# A nanobody against a putative archaeal adenylyl-sulfate kinase

The target is a putative adenylyl-sulfate kinase from Archaea, possibly a single domain of it.

Target sequence: MRAKHGLLVWITGLAGTGKTLLAEKVYTGLCRQRPNTVHLDGDVMRTILGEHGHSLEDRKKTARIYARLAAALTRQGITVVVSTISLFHEIHAYNAKNNARYVEVLLRVDEEELLRRNKKLLYTRGRNVMGIHQRPEFPKRPALVLENNTRAQLSQNARKILTLSMRK

Starting nanobody: QVQLQESGGGLVQSGGSLRLSCAASRNFPRIKMAGWYRQAPGNQRELVASIISENNTDYVDSVKGRFTISRDIAENTVYLQMNSLNPEDTAVYYCKGAFLLGDDFEGYWGKGTQVTVSS

Modelled complex:
Amino acid sequence: MRAKHGLLVWITGLAGTGKTLLAEKVYTGLCRQRPNTVHLDGDVMRTILGEHGHSLEDRKKTARIYARLAAALTRQGITVVVSTISLFHEIHAYNAKNNARYVEVLLRVDEEELLRRNKKLLYTRGRNVMGIHQRPEFPKRPALVLENNTRAQLSQNARKILTLSMRK
Amino acid sequence: QVQLQESGGGLVQSGGSLRLSCAASRNFPRIKMAGWYRQAPGNQRELVASIISENNTDYVDSVKGRFTISRDIAENTVYLQMNSLNPEDTAVYYCKGAFLLGDDFEGYWGKGTQVTVSS
């Protein structure tokens, strides 16, 4: 019996928007109905792939790997939850084209709260030379745009994603 | 190539005041968060004050009530007002600024400025 095409749930946003924690809740919920479900977290995948560089082009290469892997899995009937920054229009376009069922989620957090979540940067190693400035390419047509400032919102957002993901 | 630039250090008598500045180019992205650190000879660099927003500042106990961190967004500059200085405040003071560059936050150090407090 041929497996039905899988689902891609792509959870994206700036660093500190709670992508991983939200994706874990969505993954757990999906597993109850879809035993062939995996979660590909951006940090976990970077470790597996062996330390890619941090330039714009390196980040794009990494994002292309994530998108291609996700599509290869969904074509085999696997449900894939991805939590990643990967804010590139080429990636969003690839995902939409190459996955029969695709739920794209953009997370947002108010700037002040986002800064609080990234406060640890003040305690970690810094650099002496400025990096290249580039504007992020937010999804143009996400299925959901979710505010994720509170624990209550996190739970509500997981339910919204699960509801949309289980529609026929 | 853009770098954070500290200024305002120098020699001051015990009980005196200094105002440190830490600036990035006006053409560079805004400093989103910042910290002032200090390093005395033989010691590790330690965080002295931090600012995330006008309503979210923090200080190490030894400088509370004497030091005030602030930010001028238009000038892309962070300040440390240091009052009631004592010889134990003598150190090289470093600014660390955090910036949103593309889709992630990155932190950068300034070069440091010497503060010397004489008795």
């Amino acid at each position: 019996m041929r497996a039905k095409h899988g689902l891609l749930v792509w959870i994206t946003g700036l660093a500190g928007t709670g992508k991983t924690l939200l994706a874990e809740k969505v993954y757990t919920g999906l597993c109850r109905q879809r035993p062939n479900t995996v979660h590909l977290d951006g940090d976990v995948m970077r470790t597996i792939l062996g330390e890619h560089g941090h330039s714009l082009e390196d980040r794009k290469k990494t994002a292309r790997i994530y998108a291609r892997l996700a599509a290869a899995l969904t074509r085999q009937g696997i449900t894939v939850v991805v939590s990643t920054i990967s804010l590139f229009h080429e990636i969003h376009a690839y995902n939409a084209k190459n996955n029969a069922r695709y739920v794209e989620v953009l997370l947002r957090v108010d700037e002040e709260e986002l800064l609080r979540r990234n406060k640890k940067l003040l305690y970690t190693r810094g650099r002496n030379v400025m990096g290249i400035h580039q504007r992020p390419e937010f999804p143009k047509r996400p299925a959901l745009v979710l505010e994720n400032n509170t624990r209550a919102q996190l739970s509500q957002n997981a339910r919204k994603i699960l509801t949309l993901s289980m529609r026929k | 190539q853009v770098q954070l630039q500290e200024s305002g250090g120098g020699l001051v008598q015990s009980g005196g005041s200094l105002r440190l500045s830490c600036a990035a180019s006006r053409n560079f992205p805004r400093i989103k968060m910042a910290g002032w650190y200090r390093q005395a000879p033989g010691n590790q660099r330690e965080l002295v004050a931090s600012i995330i927003s006008e309503n979210n500042t923090d200080y190490v106990d030894s400088v509370k009530g004497r030091f005030t961190i602030s930010r001028d967004i238009a000038e892309n500059t962070v300040y440390l007002q240091m009052n009631s200085l004592n010889p134990e405040d003598t150190a090289v003071y470093y600014c660390k600024g955090a910036f949103l560059l593309g889709d992630d936050f990155e932190g950068y150090w300034g070069k440091g400025t010497q503060v010397t407090v004489s008795s």

Numbering runs sequentially along each chain, without an antibody scheme. All structures and binding effects here are computed estimates that await experimental confirmation.

The nanobody's CDR1 and CDR2 sit against the target's helical stretch from Glu111 to Tyr123. CDR3 touches that stretch too, follows the loop beyond it and reaches target Arg59. Each round is compared with the working design, the best one up to that point.

## Along CDR3

Would dropping Y108R mean missing a better binder? No, predicted binding declines. Binder Tyr108 lies against target Arg127, Val129 and Met130 and hydrogen-bonds to the backbone of Gly131. With arginine, the complex cannot be placed reliably, so repulsion from Arg127 is only a possible explanation.

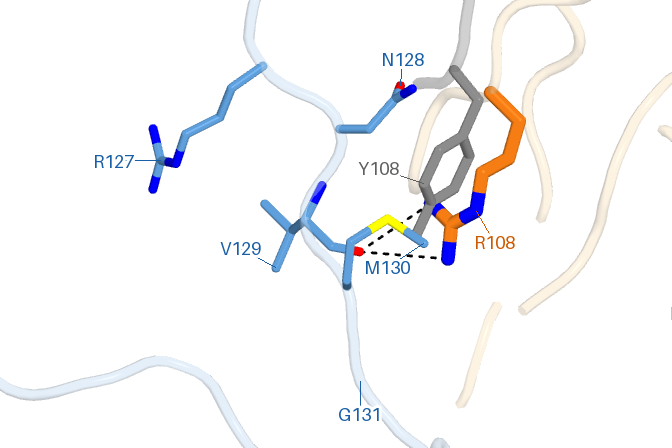
Y108R beside target Arg127 to Gly131, with the old side chain gray, the new one orange and target residues blue. Each close-up shows one of several predicted models, with close polar atoms joined by dashes; some don't hold up in repeat predictions, and the text doesn't count them.

If the budget covers only improvements, does K96I with D104E qualify? It does: predicted binding rises sharply, and both changes enter the working design. Ile96 gives up lysine's hydrogen bonds to the backbone of target Leu121 and Thr124 but still touches Leu122, plausibly a better neighbor for a nonpolar side chain. Asp104 only grazes target Arg59, whereas the longer glutamate forms a salt bridge with it. Either change could account for the gain.

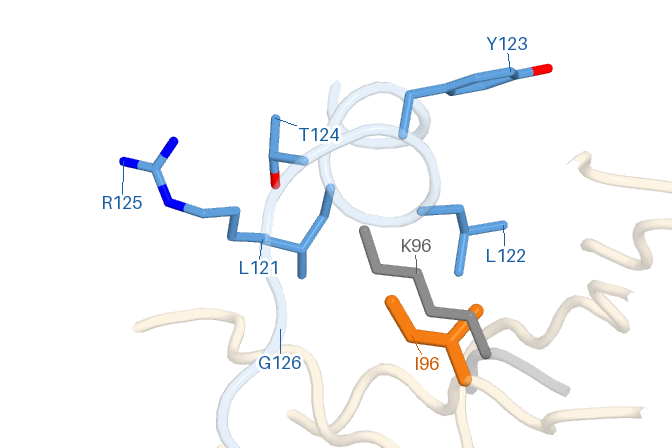
K96I beside target Leu121 to Gly126.

How does Y108M fare against the working design? It fares far better in the prediction and is carried forward. Methionine trades tyrosine's contacts for one with target Asn128, while binder Asp103 gains hydrogen bonds to the backbone of target Ser86 and Leu87. A flexible, uncharged side chain may let CDR3 settle differently, though the local contacts alone do not explain the gain.

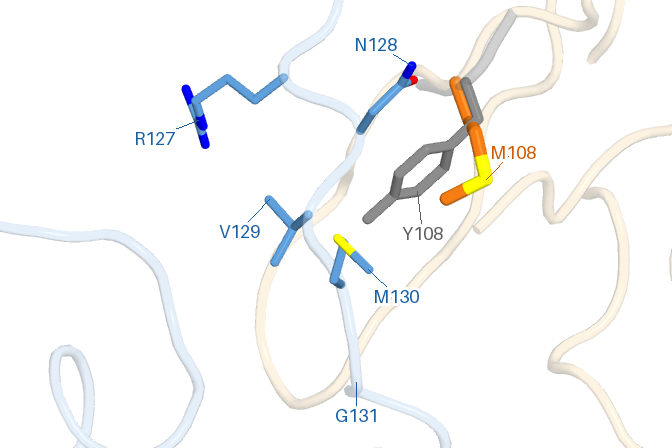
Y108M beside target Arg127 to Gly131.

Would passing over I96M with E106S cost us a better binder? No, predicted binding falls steeply. Met96 touches target Leu122 just as isoleucine does, but Ser106 loses glutamate's salt bridges to target Arg59 and Arg127. That lost charge pairing is the likelier cause, although the changes are not separated.

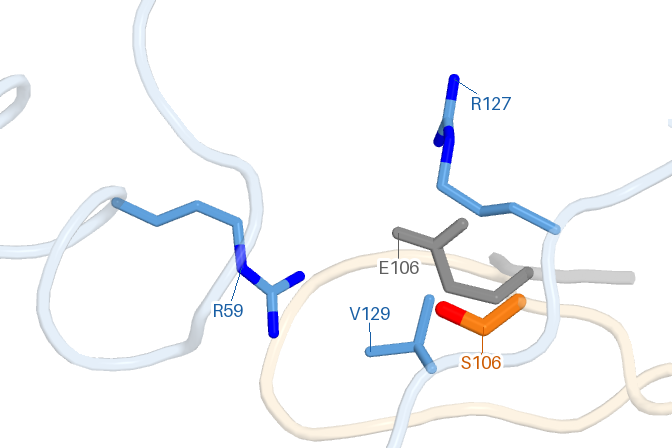
E106S near target Arg59, Arg127 and Val129.

Does D103P with E104Q earn a place in the budget? It does not; computed binding is much weaker. Pro103 gains a backbone hydrogen bond with target Ala15 but loses aspartate's salt bridge to Arg59 and its bonds to Ser86 and Leu87. Gln104 gives up a salt bridge that glutamate now makes with target Arg46. Removing both acids probably suits this arginine-rich patch poorly.

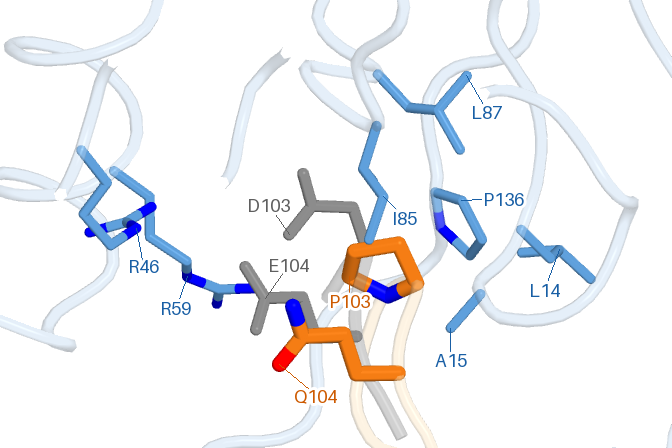
D103P and E104Q near target Ala15, Arg46, Arg59, Ile85 and Leu87.

How does G107L compare? It is predicted to fare about equally and is not adopted. Leucine reaches target Leu121, Leu122 and Gly126, which glycine hardly contacts. Losses elsewhere, including binder Phe105's contact with target Leu121, may offset this.

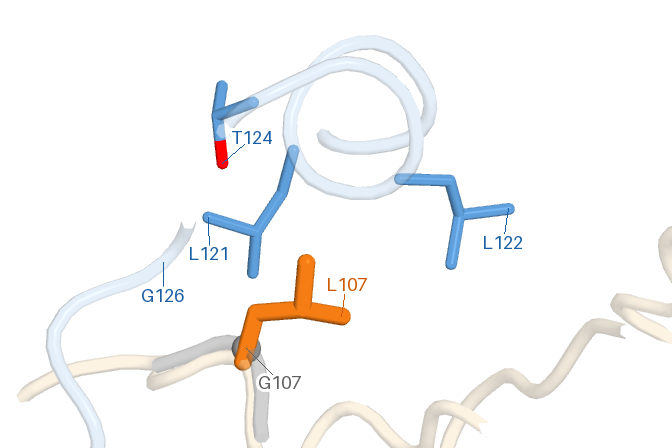
G107L beside target Leu121, Leu122, Thr124 and Gly126.

## CDR1 and CDR3

Would leaving out M33L with D103A sacrifice an improvement? No, modelled binding drops heavily. Leu33 keeps methionine's contacts with target Lys119 and Leu122 but loses Leu115 and Asn118. Ala103, like proline, bonds to the backbone of target Ala15 and cannot pair with Arg59. Both changes give up contacts, so the blame cannot be assigned.

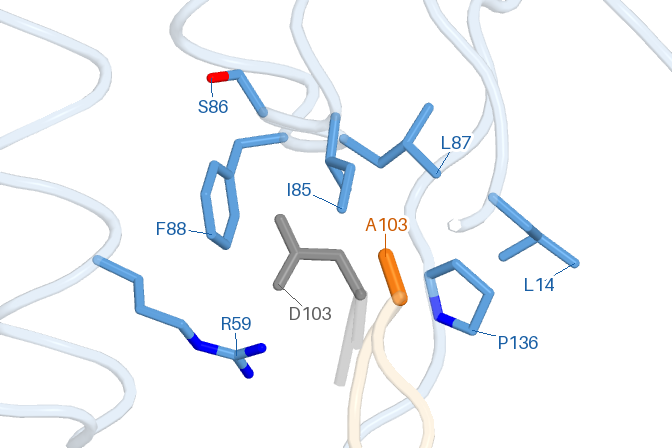
D103A near target Arg59 and Ile85 to Phe88.

Is F28Y with G102Q worth funding as an improvement? No, expected binding goes down a long way. Tyr28 exchanges phenylalanine's contact with target His133 for a hydrogen bond to the backbone of Gly131. Gln102 keeps glycine's backbone bond with target Gln134 and adds contacts with Leu56 and Phe88. However, binder Asp103 loses its bonds to target Ser86 and Leu87, so the added bulk may displace its neighbor.

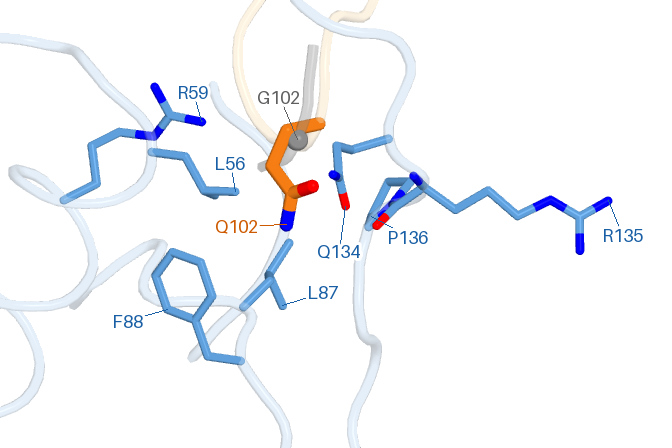
G102Q near target Leu56, Phe88 and Gln134.

## CDR3 and CDR2

What becomes of A98G with G107R? It fares far worse in the model. Gly98 loses most of alanine's contact with target Leu121. Arg107 adds hydrogen bonds to target Thr124, Arg125 and Gly126, but brings positive charge to an already basic loop. Either the lost nonpolar contact or that charge could outweigh the new bonds.

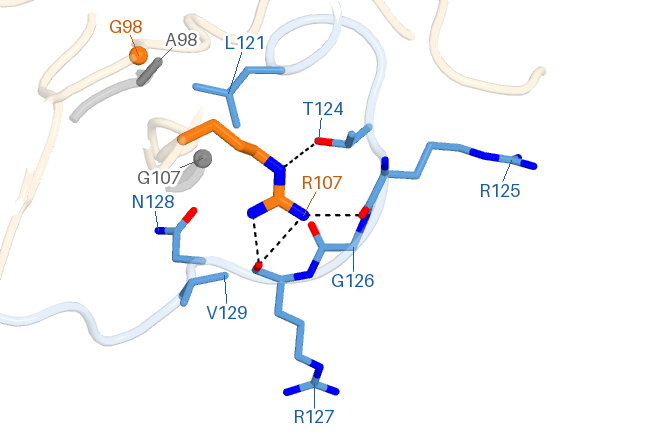
G107R and A98G beside target Leu121 and Thr124 to Val129.

Would skipping D58R with A98G mean overlooking a better binder? No, predicted binding declines severely. Binder Asp58 has no steady contact in the working design, and arginine there puts a like charge near target Lys119. Gly98 again weakens the contact with target Leu121, a plausible shared cause in both rounds, though it is never tested alone.

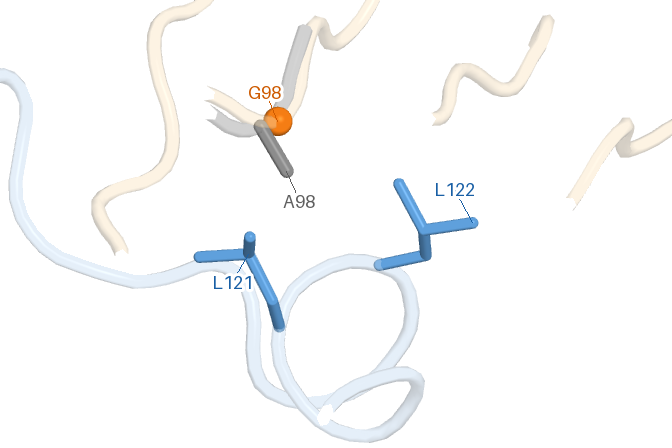
A98G beside target Leu121 and Leu122.

Does E106W qualify as an improvement? It does not; the prediction is far poorer. The model gives no dependable arrangement of the complex, so new contacts cannot be read. Tryptophan is bulky and uncharged, and cannot reproduce glutamate's salt bridges to target Arg59 and Arg127.

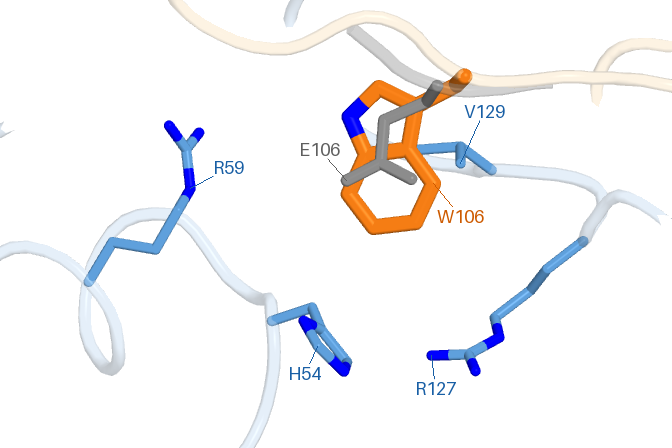
E106W near target His54, Arg59, Arg127 and Val129.

How does A98V with G107L measure up? It is predicted to fare better, and both changes join the working design. Val98 keeps alanine's contact with target Leu121 using a larger nonpolar side chain, while Leu107 rests against target Leu122 and Gly126. Binder Glu104 also gains a salt bridge to target Arg127. Since G107L alone was about neutral, valine probably matters, by itself or together with leucine.

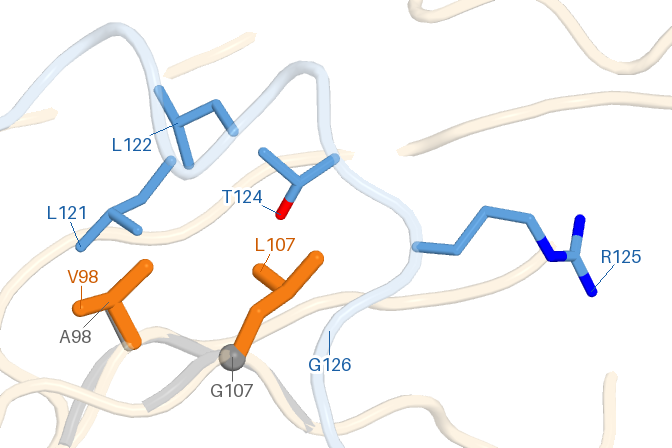
G107L and A98V beside target Leu121, Leu122 and Thr124 to Gly126.

Would discarding S50G lose us a better binder? No, computed binding is much weaker. Binder Ser50 only brushes target Lys119 and Leu122, too little to explain the result. Glycine may loosen the nanobody's own structure, as distant contacts with target Ser86, Ile132 and His133 also disappear.

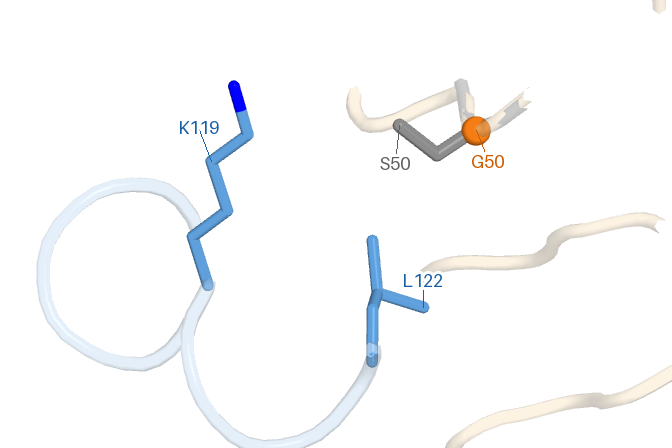
S50G near target Lys119 and Leu122.

Does L100D with L107Y make the budget? No, predicted binding falls a great deal. No trustworthy placement emerges, leaving the cause uncertain. Aspartate puts a charge where binder Leu100 meets nonpolar target Leu14 and Pro136, and tyrosine may crowd the space beside target Leu122 and Gly126.

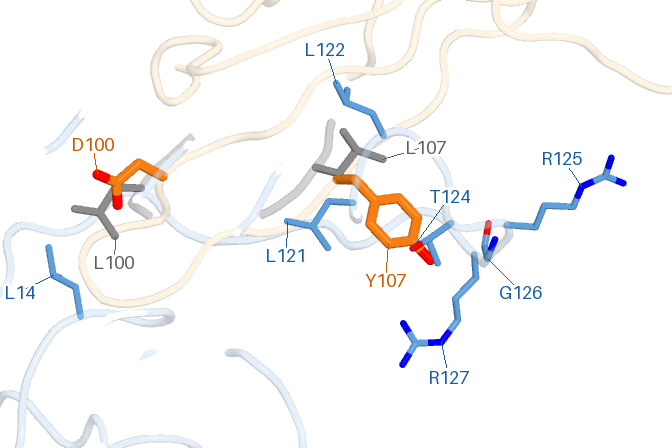
L107Y and L100D near target Leu14, Leu121, Leu122 and Thr124 to Arg127.

How does E106L stand against the working design? It fares far worse in the calculation. Leucine keeps the contact with target Val129 but loses both salt bridges, to Arg59 and Arg127. Together with the serine and tryptophan results, this suggests that position 106 needs its negative charge.

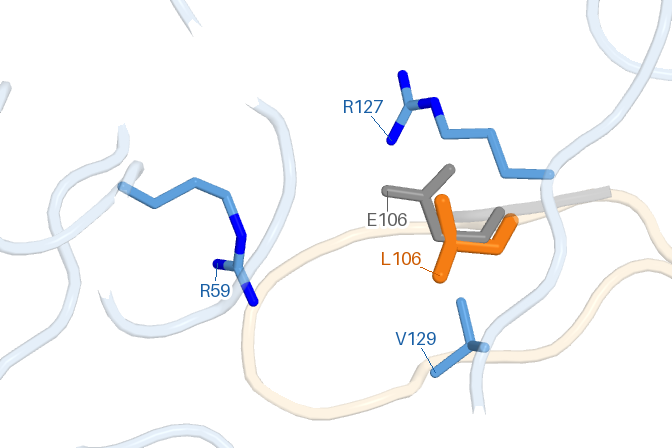
E106L near target Arg59, Arg127 and Val129.

## The whole interface

The best design carries K96I, A98V, D104E, G107L and Y108M. It is predicted to bind far better than the start, with a confidently modelled interface.

Final nanobody: QVQLQESGGGLVQSGGSLRLSCAASRNFPRIKMAGWYRQAPGNQRELVASIISENNTDYVDSVKGRFTISRDIAENTVYLQMNSLNPEDTAVYYCIGVFLLGDEFELMWGKGTQVTVSS

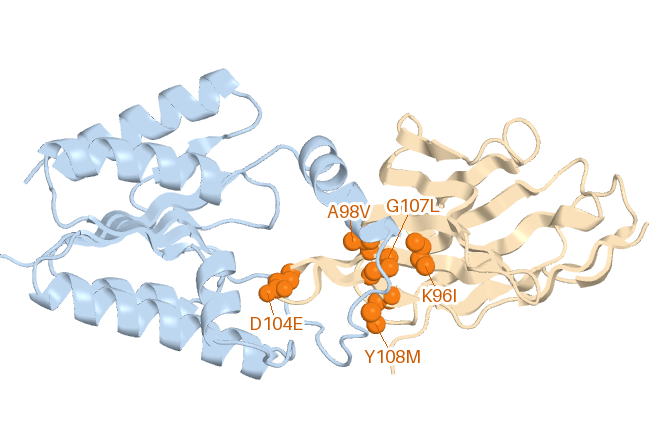
The final complex, with the target pale blue, the binder pale orange and the side chains that differ from the start as orange spheres.

The predictions favor an acidic CDR3 facing target Arg59 and Arg127. The evidence is clearest for binder Glu106, while Asp103 and Glu104 are supported only by paired changes.

They also favor nonpolar side chains at binder positions 96 and 98, against target Leu122 and Leu121, with leucine accommodated at 107. Binder Met33 and Phe105 cover the same helical stretch, and Leu100 meets target Leu14 and Pro136. At binder position 108, methionine is preferred to tyrosine despite making little direct contact.

The predictions argue against removing the CDR3 acids, placing arginine at 108 or putting glycine at 50. Less certainly, they discourage glycine at 98, arginine at 58 or 107, charge at 100 and bulk at 102.